# Fitting a helical minibinder to a siderophore-interacting protein domain

A site that mixes hydrophobic patches with charges of both signs poses a chemical problem: a binder must cover the greasy surface without stranding polar groups away from water. The target here, the siderophore-interacting protein C-terminal domain-containing protein of Herbaspirillum sp. CAH-3, presented such a site to a 93-residue minibinder. All structures and binding changes were predicted by computation rather than measured.

Target sequence: MSFMGPRGSLEVNRLQQPQLFGDETCLGLAAALVQAQPHAGAALIFEVDDIAQTSQVLQALGLRDAMVVRRLSGDVHLAQVSEAILRAALPDTDFILVGRAAAIQAIKRRLNGAGVSNRSIKAKAYWAAGKRGLD

Starting binder: DDDDDDLEELMELFEKFFKLFSPDEDKKIRIAFAKLIASLVADILTKPLSEEEAKKAAEELLEKIKEKNPGLYSKKAEKILAKIFKFIAKLIQ

The two are predicted to dock like this:
């Protein structure tokens, strides 16, 4: 059986449910991911300061099913986020962690502690308070 | 394989774009840019754009941002945003 690229092809070896964690800066990336692979069943989780405004944008993008969590002091919301990610994970899940550097690091540590290989994790920090590379 | 790294390239372009802003001023900026970028991505997703049309759309968006948020405009931000929109247009063709 021959395989073709992701556009309009059947990818037999790619049983994908990618999981994206991000925040308000990541909504465009999430929309592009879903549209590029509409049958992959991407699971989306966002930490945000303003749920109502973010949910309005998500609805406009066709992403209303995304999980939206309010960012809380001391990052106490990240336990709920990490549990949701691990509960939905499949053996071949690709994890995409974007947005705030500290959140990405915390989630990555929890994924690694649960046995997720770094090969399954793609991470890019878009912002972090006081970081030189992000000023 | 290099062509299948399109997701990582898009992630890097967004990283370069947001790198141009102060983290301490980010809340209002993050939400404003999230809404503007998401609106343009939604437009691209509902109708295909050529690479030239995507570049022109990025330039027009940044002119509107300059009018409302002058501190967010820069020639670097314009170039990176144009690359992002050109890349998204290619990705969804």
């Amino acid at each position: 059986m021959s395989f073709m690229g992701p556009r309009g092809s059947l990818e037999v070896n790619r049983l994908q449910q990618p999981q994206l964690f991000g925040d308000e800066t990541c909504l465009g990336l999430a929309a592009a991911l879903v549209q590029a692979q509409p049958h992959a069943g991407a699971a989306l989780i966002f930490e945000v300061d303003d749920i109502a405004q973010t949910s309005q944008v998500l609805q406009a993008l066709g992403l209303r099913d995304a999980m939206v969590v309010r960012r809380l002091s001391g990052d106490v919301h990240l336990a709920q986020v990490s549990e949701a990610i691990l509960r939905a994970a499949l053996p071949d899940t690709d994890f995409i962690l974007v947005g705030r550097a500290a959140a990405i690091q915390a989630i990555k540590r929890r994924l690694n502690g649960a046995g997720v290989s770094n090969r399954s994790i793609k991470a890019k920090a878009y912002w972090a308070a006081g970081k030189r590379g992000l000023d | 394989d290099d062509d299948d790294d399109d997701l990582e390239e898009l992630m890097e372009l967004f990283e370069k774009f947001f790198k141009l802003f102060s983290p301490d001023e980010d809340k209002k900026i993050r939400i404003a840019f999230a809404k503007l970028i998401a609106s343009l991505v939604a437009d691209i997703l509902t109708k295909p754009l050529s690479e030239e049309e995507a570049k022109k759309a990025a330039e027009e968006l940044l002119e509107k941002i300059k009018e409302k948020n002058p501190g967010l405009y820069s020639k670097k931000a314009e170039k990176i945003l144009a690359k992002i929109f050109k890349f998204i247009a290619k990705l969804i063709q």

Each mutant was built on the best design so far, and every substitution was in the binder.

## Helix 1 and the outlying contacts

The first mutant combined Leu10 to Ile with Leu45 to Phe. These leucines had rested on target Leu29 and Gln35, respectively. Against the starting design, the mutant roughly tied on predicted affinity and was set aside. Ile10 kept its contact while Phe45 only grazed target Gln35, so the larger ring apparently added little.

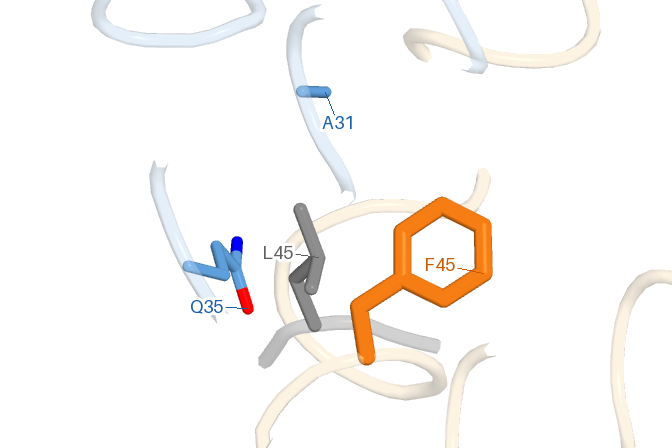
Leu45 to Phe near target Ala31 and Gln35, with the old side chain gray, the new one orange and target residues blue. Here and below, any dashes link polar atoms that lie close in one sampled model; only those that persist from model to model count as bonds in the text.

Lys19 to His replaced a side chain that just brushed target Tyr126. It was predicted to be beneficial for binding and was carried forward. His19 lay against that tyrosine and hydrogen-bonded to the backbone of target Ala125. A compact polar ring can do both jobs at once, which probably gave it the advantage over flexible lysine.

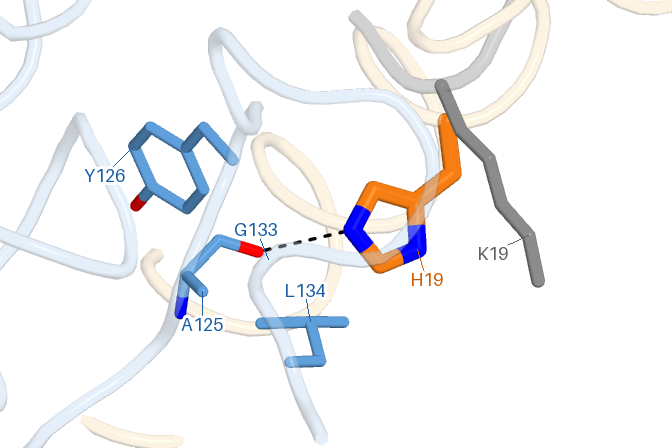
Lys19 to His beside target Ala125 and Tyr126.

Next came Asp3 to Glu, Asp24 to Glu and Ile92 to Ser. The aspartates had skimmed target Arg7 and Lys131, respectively, and Ile92 had leaned on target Gln35. Together the substitutions were about neutral for computed affinity and were not kept. Glu3 formed a salt bridge with target Arg14, while the other two found no stable partner. Gain and loss may have cancelled.

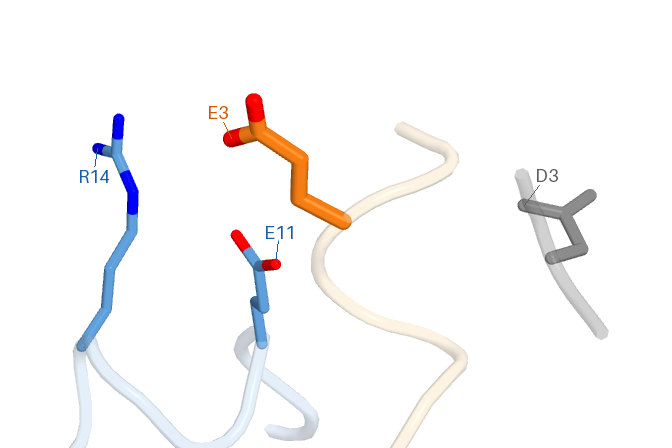
Asp3 to Glu near target Glu11 and Arg14, with the old binder laid onto the new pose.

## Facing the target's helices

Phe14 to Tyr and Ala38 to Val enlarged two side chains, the first touching target Leu29 and Tyr126, the second target Leu61. They left the modelled hold far looser and were discarded. Tyr14 hydrogen-bonded to the backbone of target Leu29 and Val38 met target Val57, but the binder shifted and lost packing elsewhere. Extra bulk in a snug region may have displaced it, though neither substitution was tested alone.

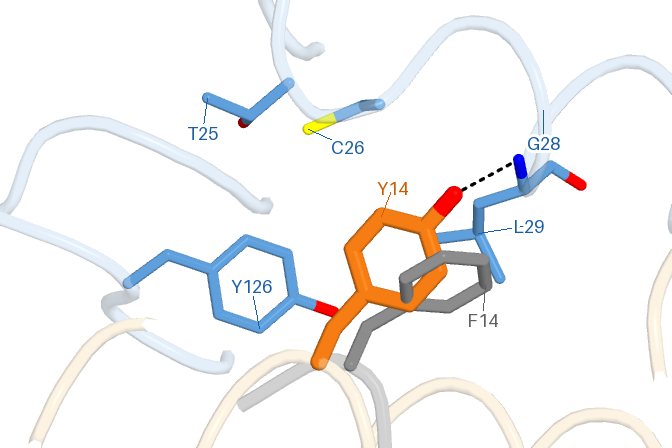
Phe14 to Tyr among target Gly28, Leu29 and Tyr126.

Leu7 to Ile, Phe18 to Tyr and Leu91 to Ile came together. Leu7 had touched target Leu15 and Ile96, Phe18 target Thr25 and Tyr126, and Leu91 target Ala36. Against the best design so far, this mutant won on predicted affinity, and all three were kept. Ile7 moved to target Leu33, Ile91 kept its partner, and Tyr18 added a hydrogen bond to the backbone of target Thr25. Either that bond or the reshaped packing could have helped.

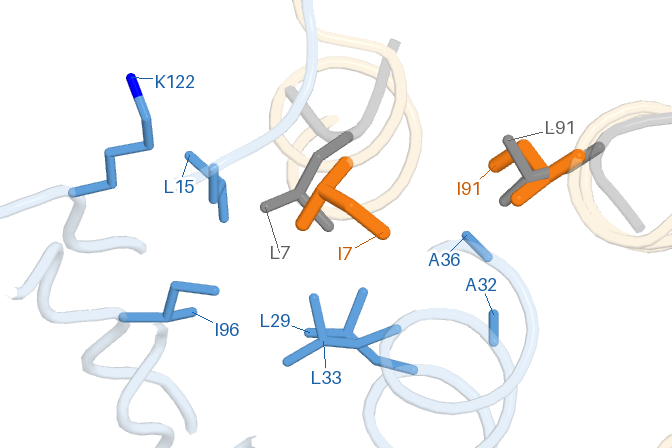
Leu7 to Ile and Leu91 to Ile around target Leu15, Leu33, Ala36 and Ile96.

In helix 2, Ile31 to Gly and Ala34 to Val altered residues that grazed target Asp49 and sat against target Thr25, respectively. The pair was predicted to be strongly detrimental to binding and was dropped. No reliable bound arrangement emerged, so contacts could not explain the result. Glycine may have weakened the helix, or valine may have crowded the target.

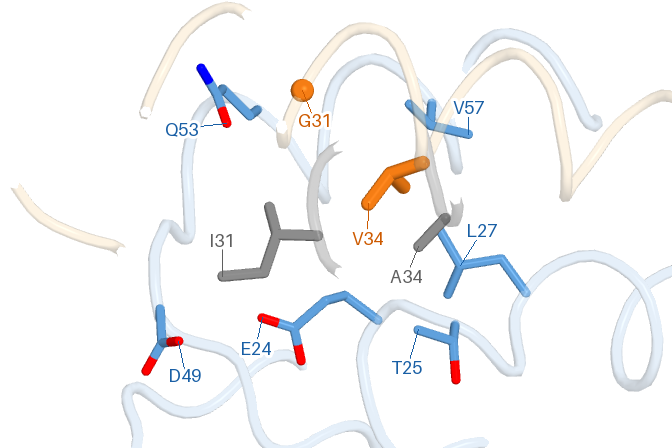
Ile31 to Gly and Ala34 to Val near target Glu24, Thr25 and Asp49.

## The binder's N-terminus

Asp3 to Pro and Asp4 to Ala replaced two acids with no lasting target contact. The substitutions enhanced predicted affinity and were retained. Pro3 settled against target Ala36 and Gln37, and Ala4 against target Arg14 and Leu15. Proline is tolerated at the start of a helix and alanine favors helices, so the pair plausibly ordered this end while supplying nonpolar surface.

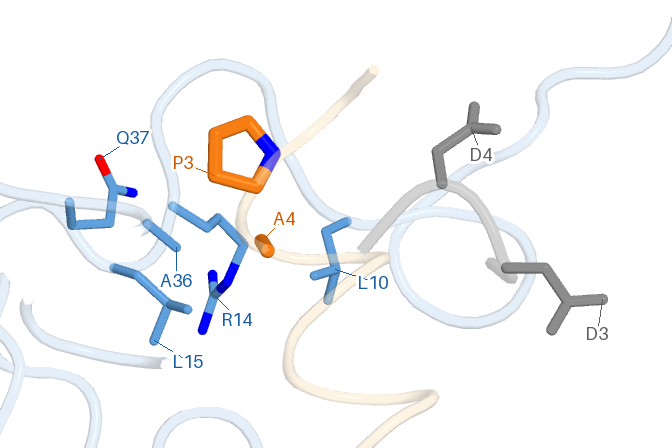
Asp3 to Pro and Asp4 to Ala near target Arg14, Leu15, Ala36 and Gln37, with the old binder laid onto the new pose.

Asp2 to Ser changed a neighboring acid that also lacked a steady partner. It left the expected hold about as it was, so Asp2 stayed. Ser2 touched target Asn13, probably too peripheral a contact to matter.

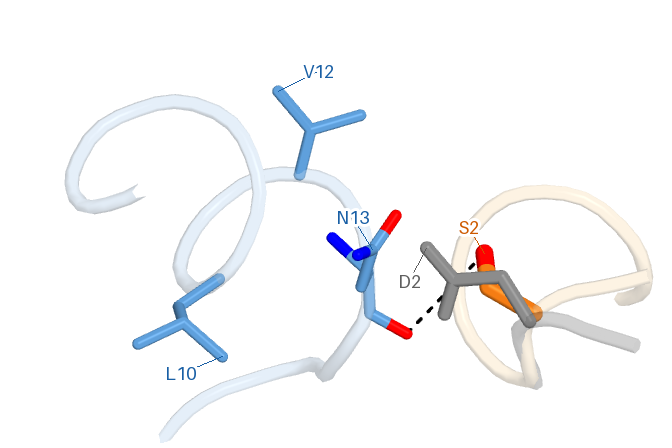
Asp2 to Ser near target Leu10, Val12 and Asn13.

## Around target Tyr126 and Trp127

Glu15 to Ser was paired with Tyr18 to Phe. Glu15 had formed a salt bridge with target Lys124, and Tyr18 had bonded to the backbone of target Thr25. Against the best design so far, the mutant lost on computed affinity and was rejected. Both new residues preserved the packing but gave up those polar links, and a new bridge from binder Glu12 to target Lys124 apparently did not compensate.

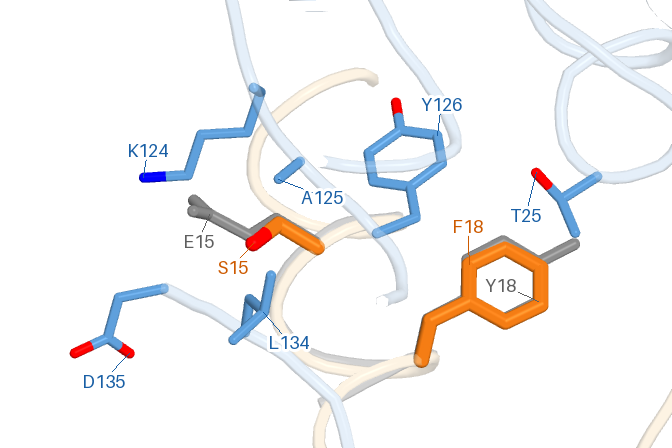
Glu15 to Ser and Tyr18 to Phe beside target Thr25, Lys124 and Tyr126.

Lys27 to Glu came with Ser39 to Leu. Lys27 had bridged to target Asp49 and touched target Trp127, close to the positive charge of target Arg71; Ser39 had no stable contact. The pair was predicted to benefit binding and was adopted. Glu27 stayed on the tryptophan and Leu39 reached target Val57, although binder Tyr18 lost its hydrogen bond. Relieved repulsion, added hydrophobic contact or both may have outweighed the lost polar links.

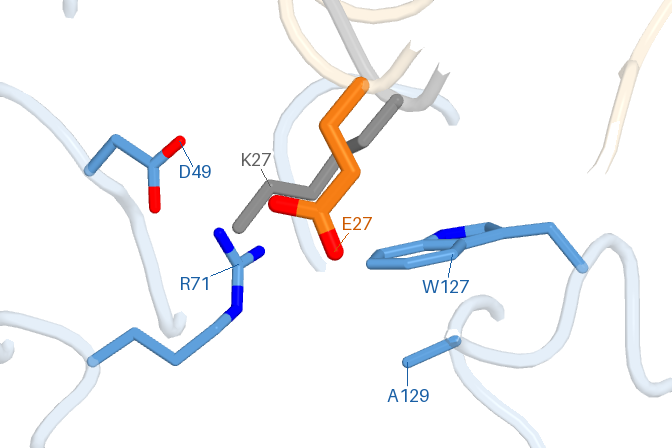
Lys27 to Glu among target Asp49, Arg71 and Trp127.

## Along helix 1 and across to helix 2

Glu8 to Asn, Leu10 to Gln and Glu15 to Asp were made together. The glutamates had bridged to target Lys122 and Lys124, respectively, and Leu10 had covered target Leu29. The substitutions sharply reduced predicted affinity and were abandoned. Both bridges vanished, Gln10 hardly reached the leucine, and binder His19 lost its contacts. Aspartate kept the charge but was probably too short, though its share of the loss was not isolated.

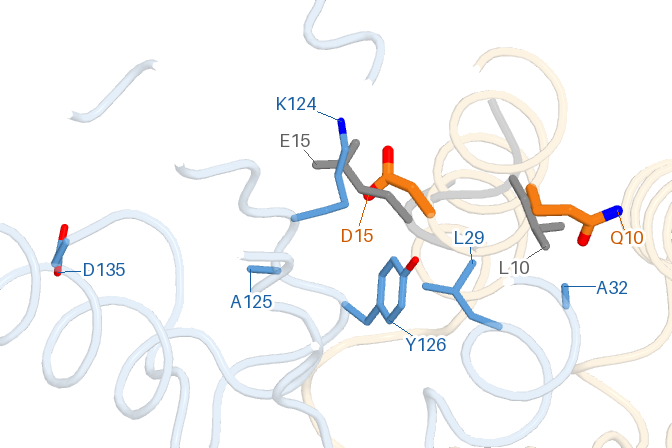
Glu15 to Asp and Leu10 to Gln near target Leu29, Lys124 and Tyr126.

Ile7 to Gln put an amide where isoleucine now touched target Leu15, Ala32, Leu33 and Ala36. It left the modelled hold essentially unchanged, and Ile7 remained. Gln7 lay against target Leu33 and Ile96, suggesting that its methylene groups could supply enough packing here.

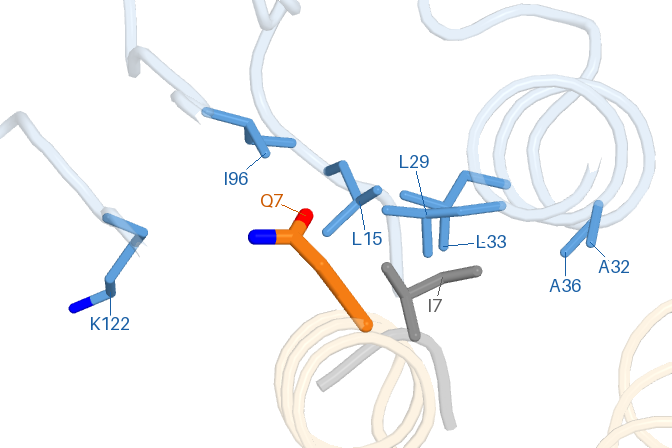
Ile7 to Gln among target Leu15, Leu33, Ala36 and Ile96.

Phe14 to Glu accompanied Lys35 to Ile. Phe14 had nestled against target Gly28, Leu29 and Tyr126, while Lys35 had touched target Glu24 and hydrogen-bonded to target Gln53. This mutant lost to the best design so far on predicted affinity and was not kept. Glu14 hydrogen-bonded to the tyrosine but left the other two partners, and Ile35 traded the lysine's bond for contact with target Val57. Lost aromatic packing was one plausible cause.

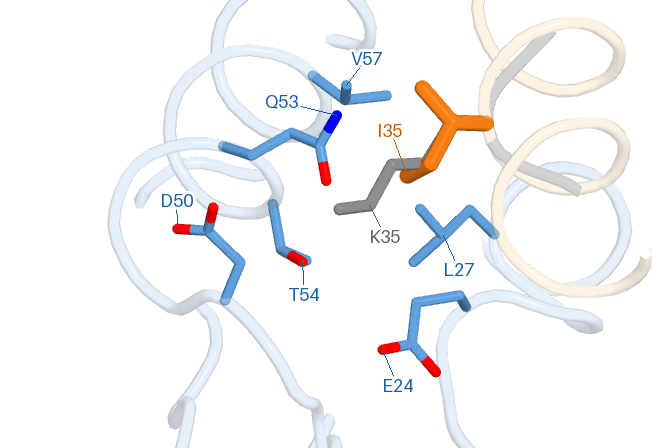
Lys35 to Ile near target Glu24, Gln53 and Val57.

Glu15 to Phe replaced only the acid that paired with target Lys124 and lay on target Tyr126. It was predicted to be highly detrimental to binding and was discarded. The ring touched both residues but could form no salt bridge, and contacts at the binder's N-terminus also disappeared. Serine and aspartate had lost the same bridge, suggesting that both charge and reach mattered.

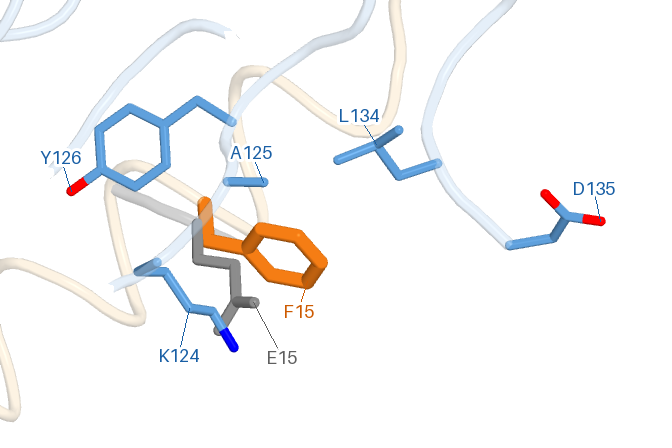
Glu15 to Phe beside target Lys124 and Tyr126.

Another mutant joined Asp5 to Glu, Glu8 to Phe and Phe14 to Glu. Asp5 had brushed target Arg14, Glu8 had bridged to target Lys122, and Phe14 had spanned target Gly28, Leu29 and Tyr126. The substitutions reduced computed affinity and were dropped. Glu5 found no steady partner, Phe8 rested on target Leu15 and Lys122, and Glu14 again held only the tyrosine. The new packing seemingly fell short of replacing what was lost.

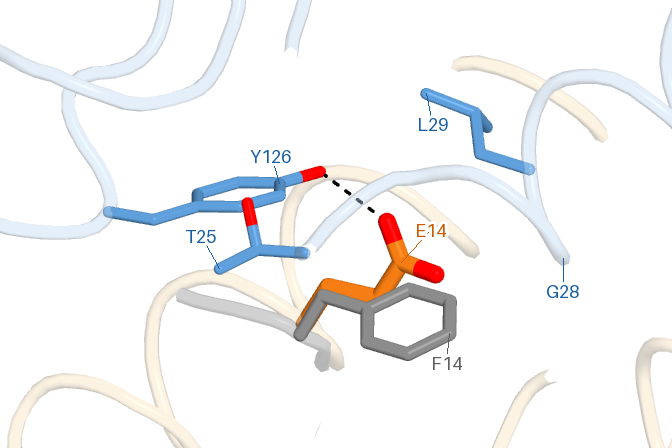
Phe14 to Glu near target Thr25, Gly28, Leu29 and Tyr126.

Asp2 to Ser returned in a design where Asp2 now formed a salt bridge with target Arg14. It left the predicted hold much as it was and was not adopted. Ser2 hydrogen-bonded to the backbone of target Asn13, perhaps an even exchange of polar contacts.

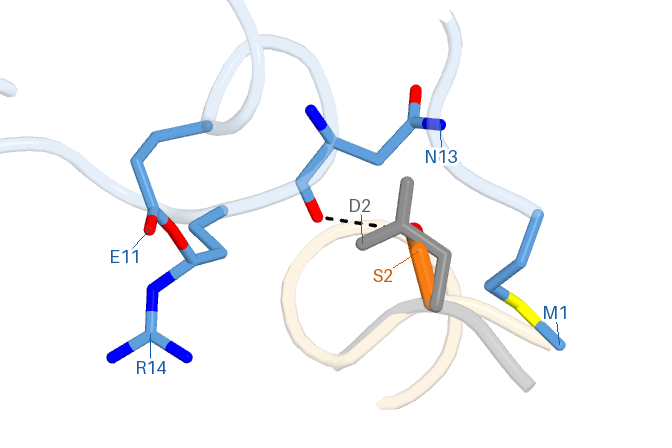
Asp2 to Ser beside target Asn13 and Arg14.

Phe14 to Glu was also made alone, removing the ring from target Gly28, Leu29 and Tyr126. Against the best design so far, it lost heavily on predicted affinity, and Phe14 stayed. Glu14 bonded to the tyrosine, but binder Met11 lost its backbone hydrogen bond to that residue, as in both earlier Glu14 mutants. One new bond probably could not repay the lost packing and the cost of partly burying a charge. The contacts did not settle why the combined mutants suffered less.

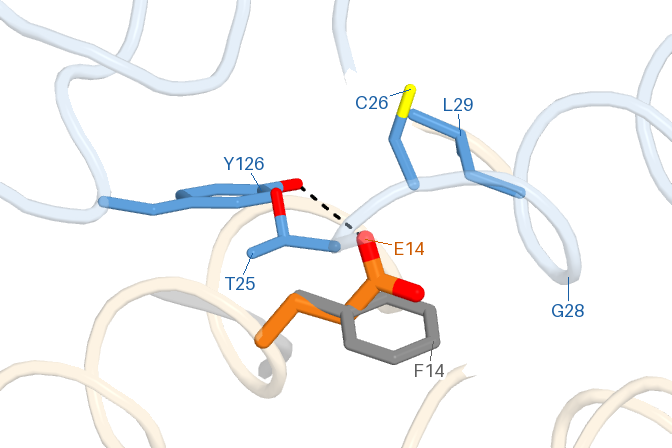
Phe14 to Glu among target Cys26, Gly28, Leu29 and Tyr126.

## The whole interface

The best design overall carried Asp3 to Pro, Asp4 to Ala, Leu7 to Ile, Phe18 to Tyr, Lys19 to His, Lys27 to Glu, Ser39 to Leu and Leu91 to Ile. Its predicted binding was far better than that of the starting design, and its interface was modelled with confidence.

Final binder: DDPADDIEELMELFEKFYHLFSPDEDEKIRIAFAKLIALLVADILTKPLSEEEAKKAAEELLEKIKEKNPGLYSKKAEKILAKIFKFIAKIIQ

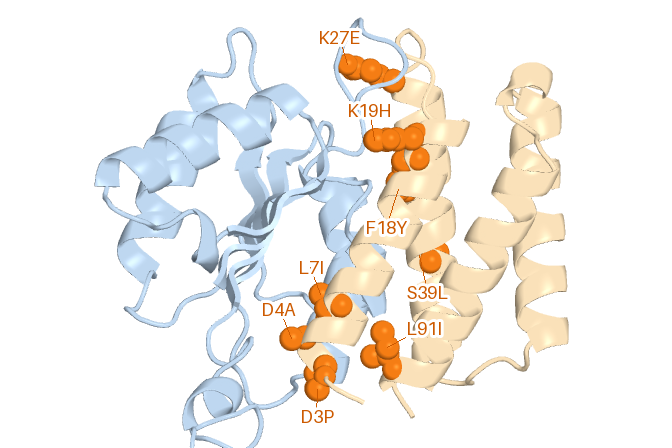
The final complex, with the target pale blue, the binder pale orange and side chains that differ from the start as orange spheres.

The predictions favored an interface carried by binder helix 1. Leu10, Met11 and Phe14 covered target Leu29, Glu8 and Glu15 reached target Lys122 and Lys124, and rings at binder positions 18 and 19 met target Tyr126. Single substitutions gave the clearest support to a nonpolar ring at 14, a long acid at 15 and histidine at 19.

Gains made in groups favored Pro3 with Ala4, Tyr18 with Ile7 and Ile91, and Glu27 with Leu39, without showing which member mattered most. Binder position 2 tolerated serine, and position 7 glutamine. The predictions argued against an acid at 14 and against giving up the salt bridge at 15. More tentatively, they disfavored tyrosine at 14, glycine at 31 and added bulk at Ala34 or Ala38, where helix 2 lay close to the target.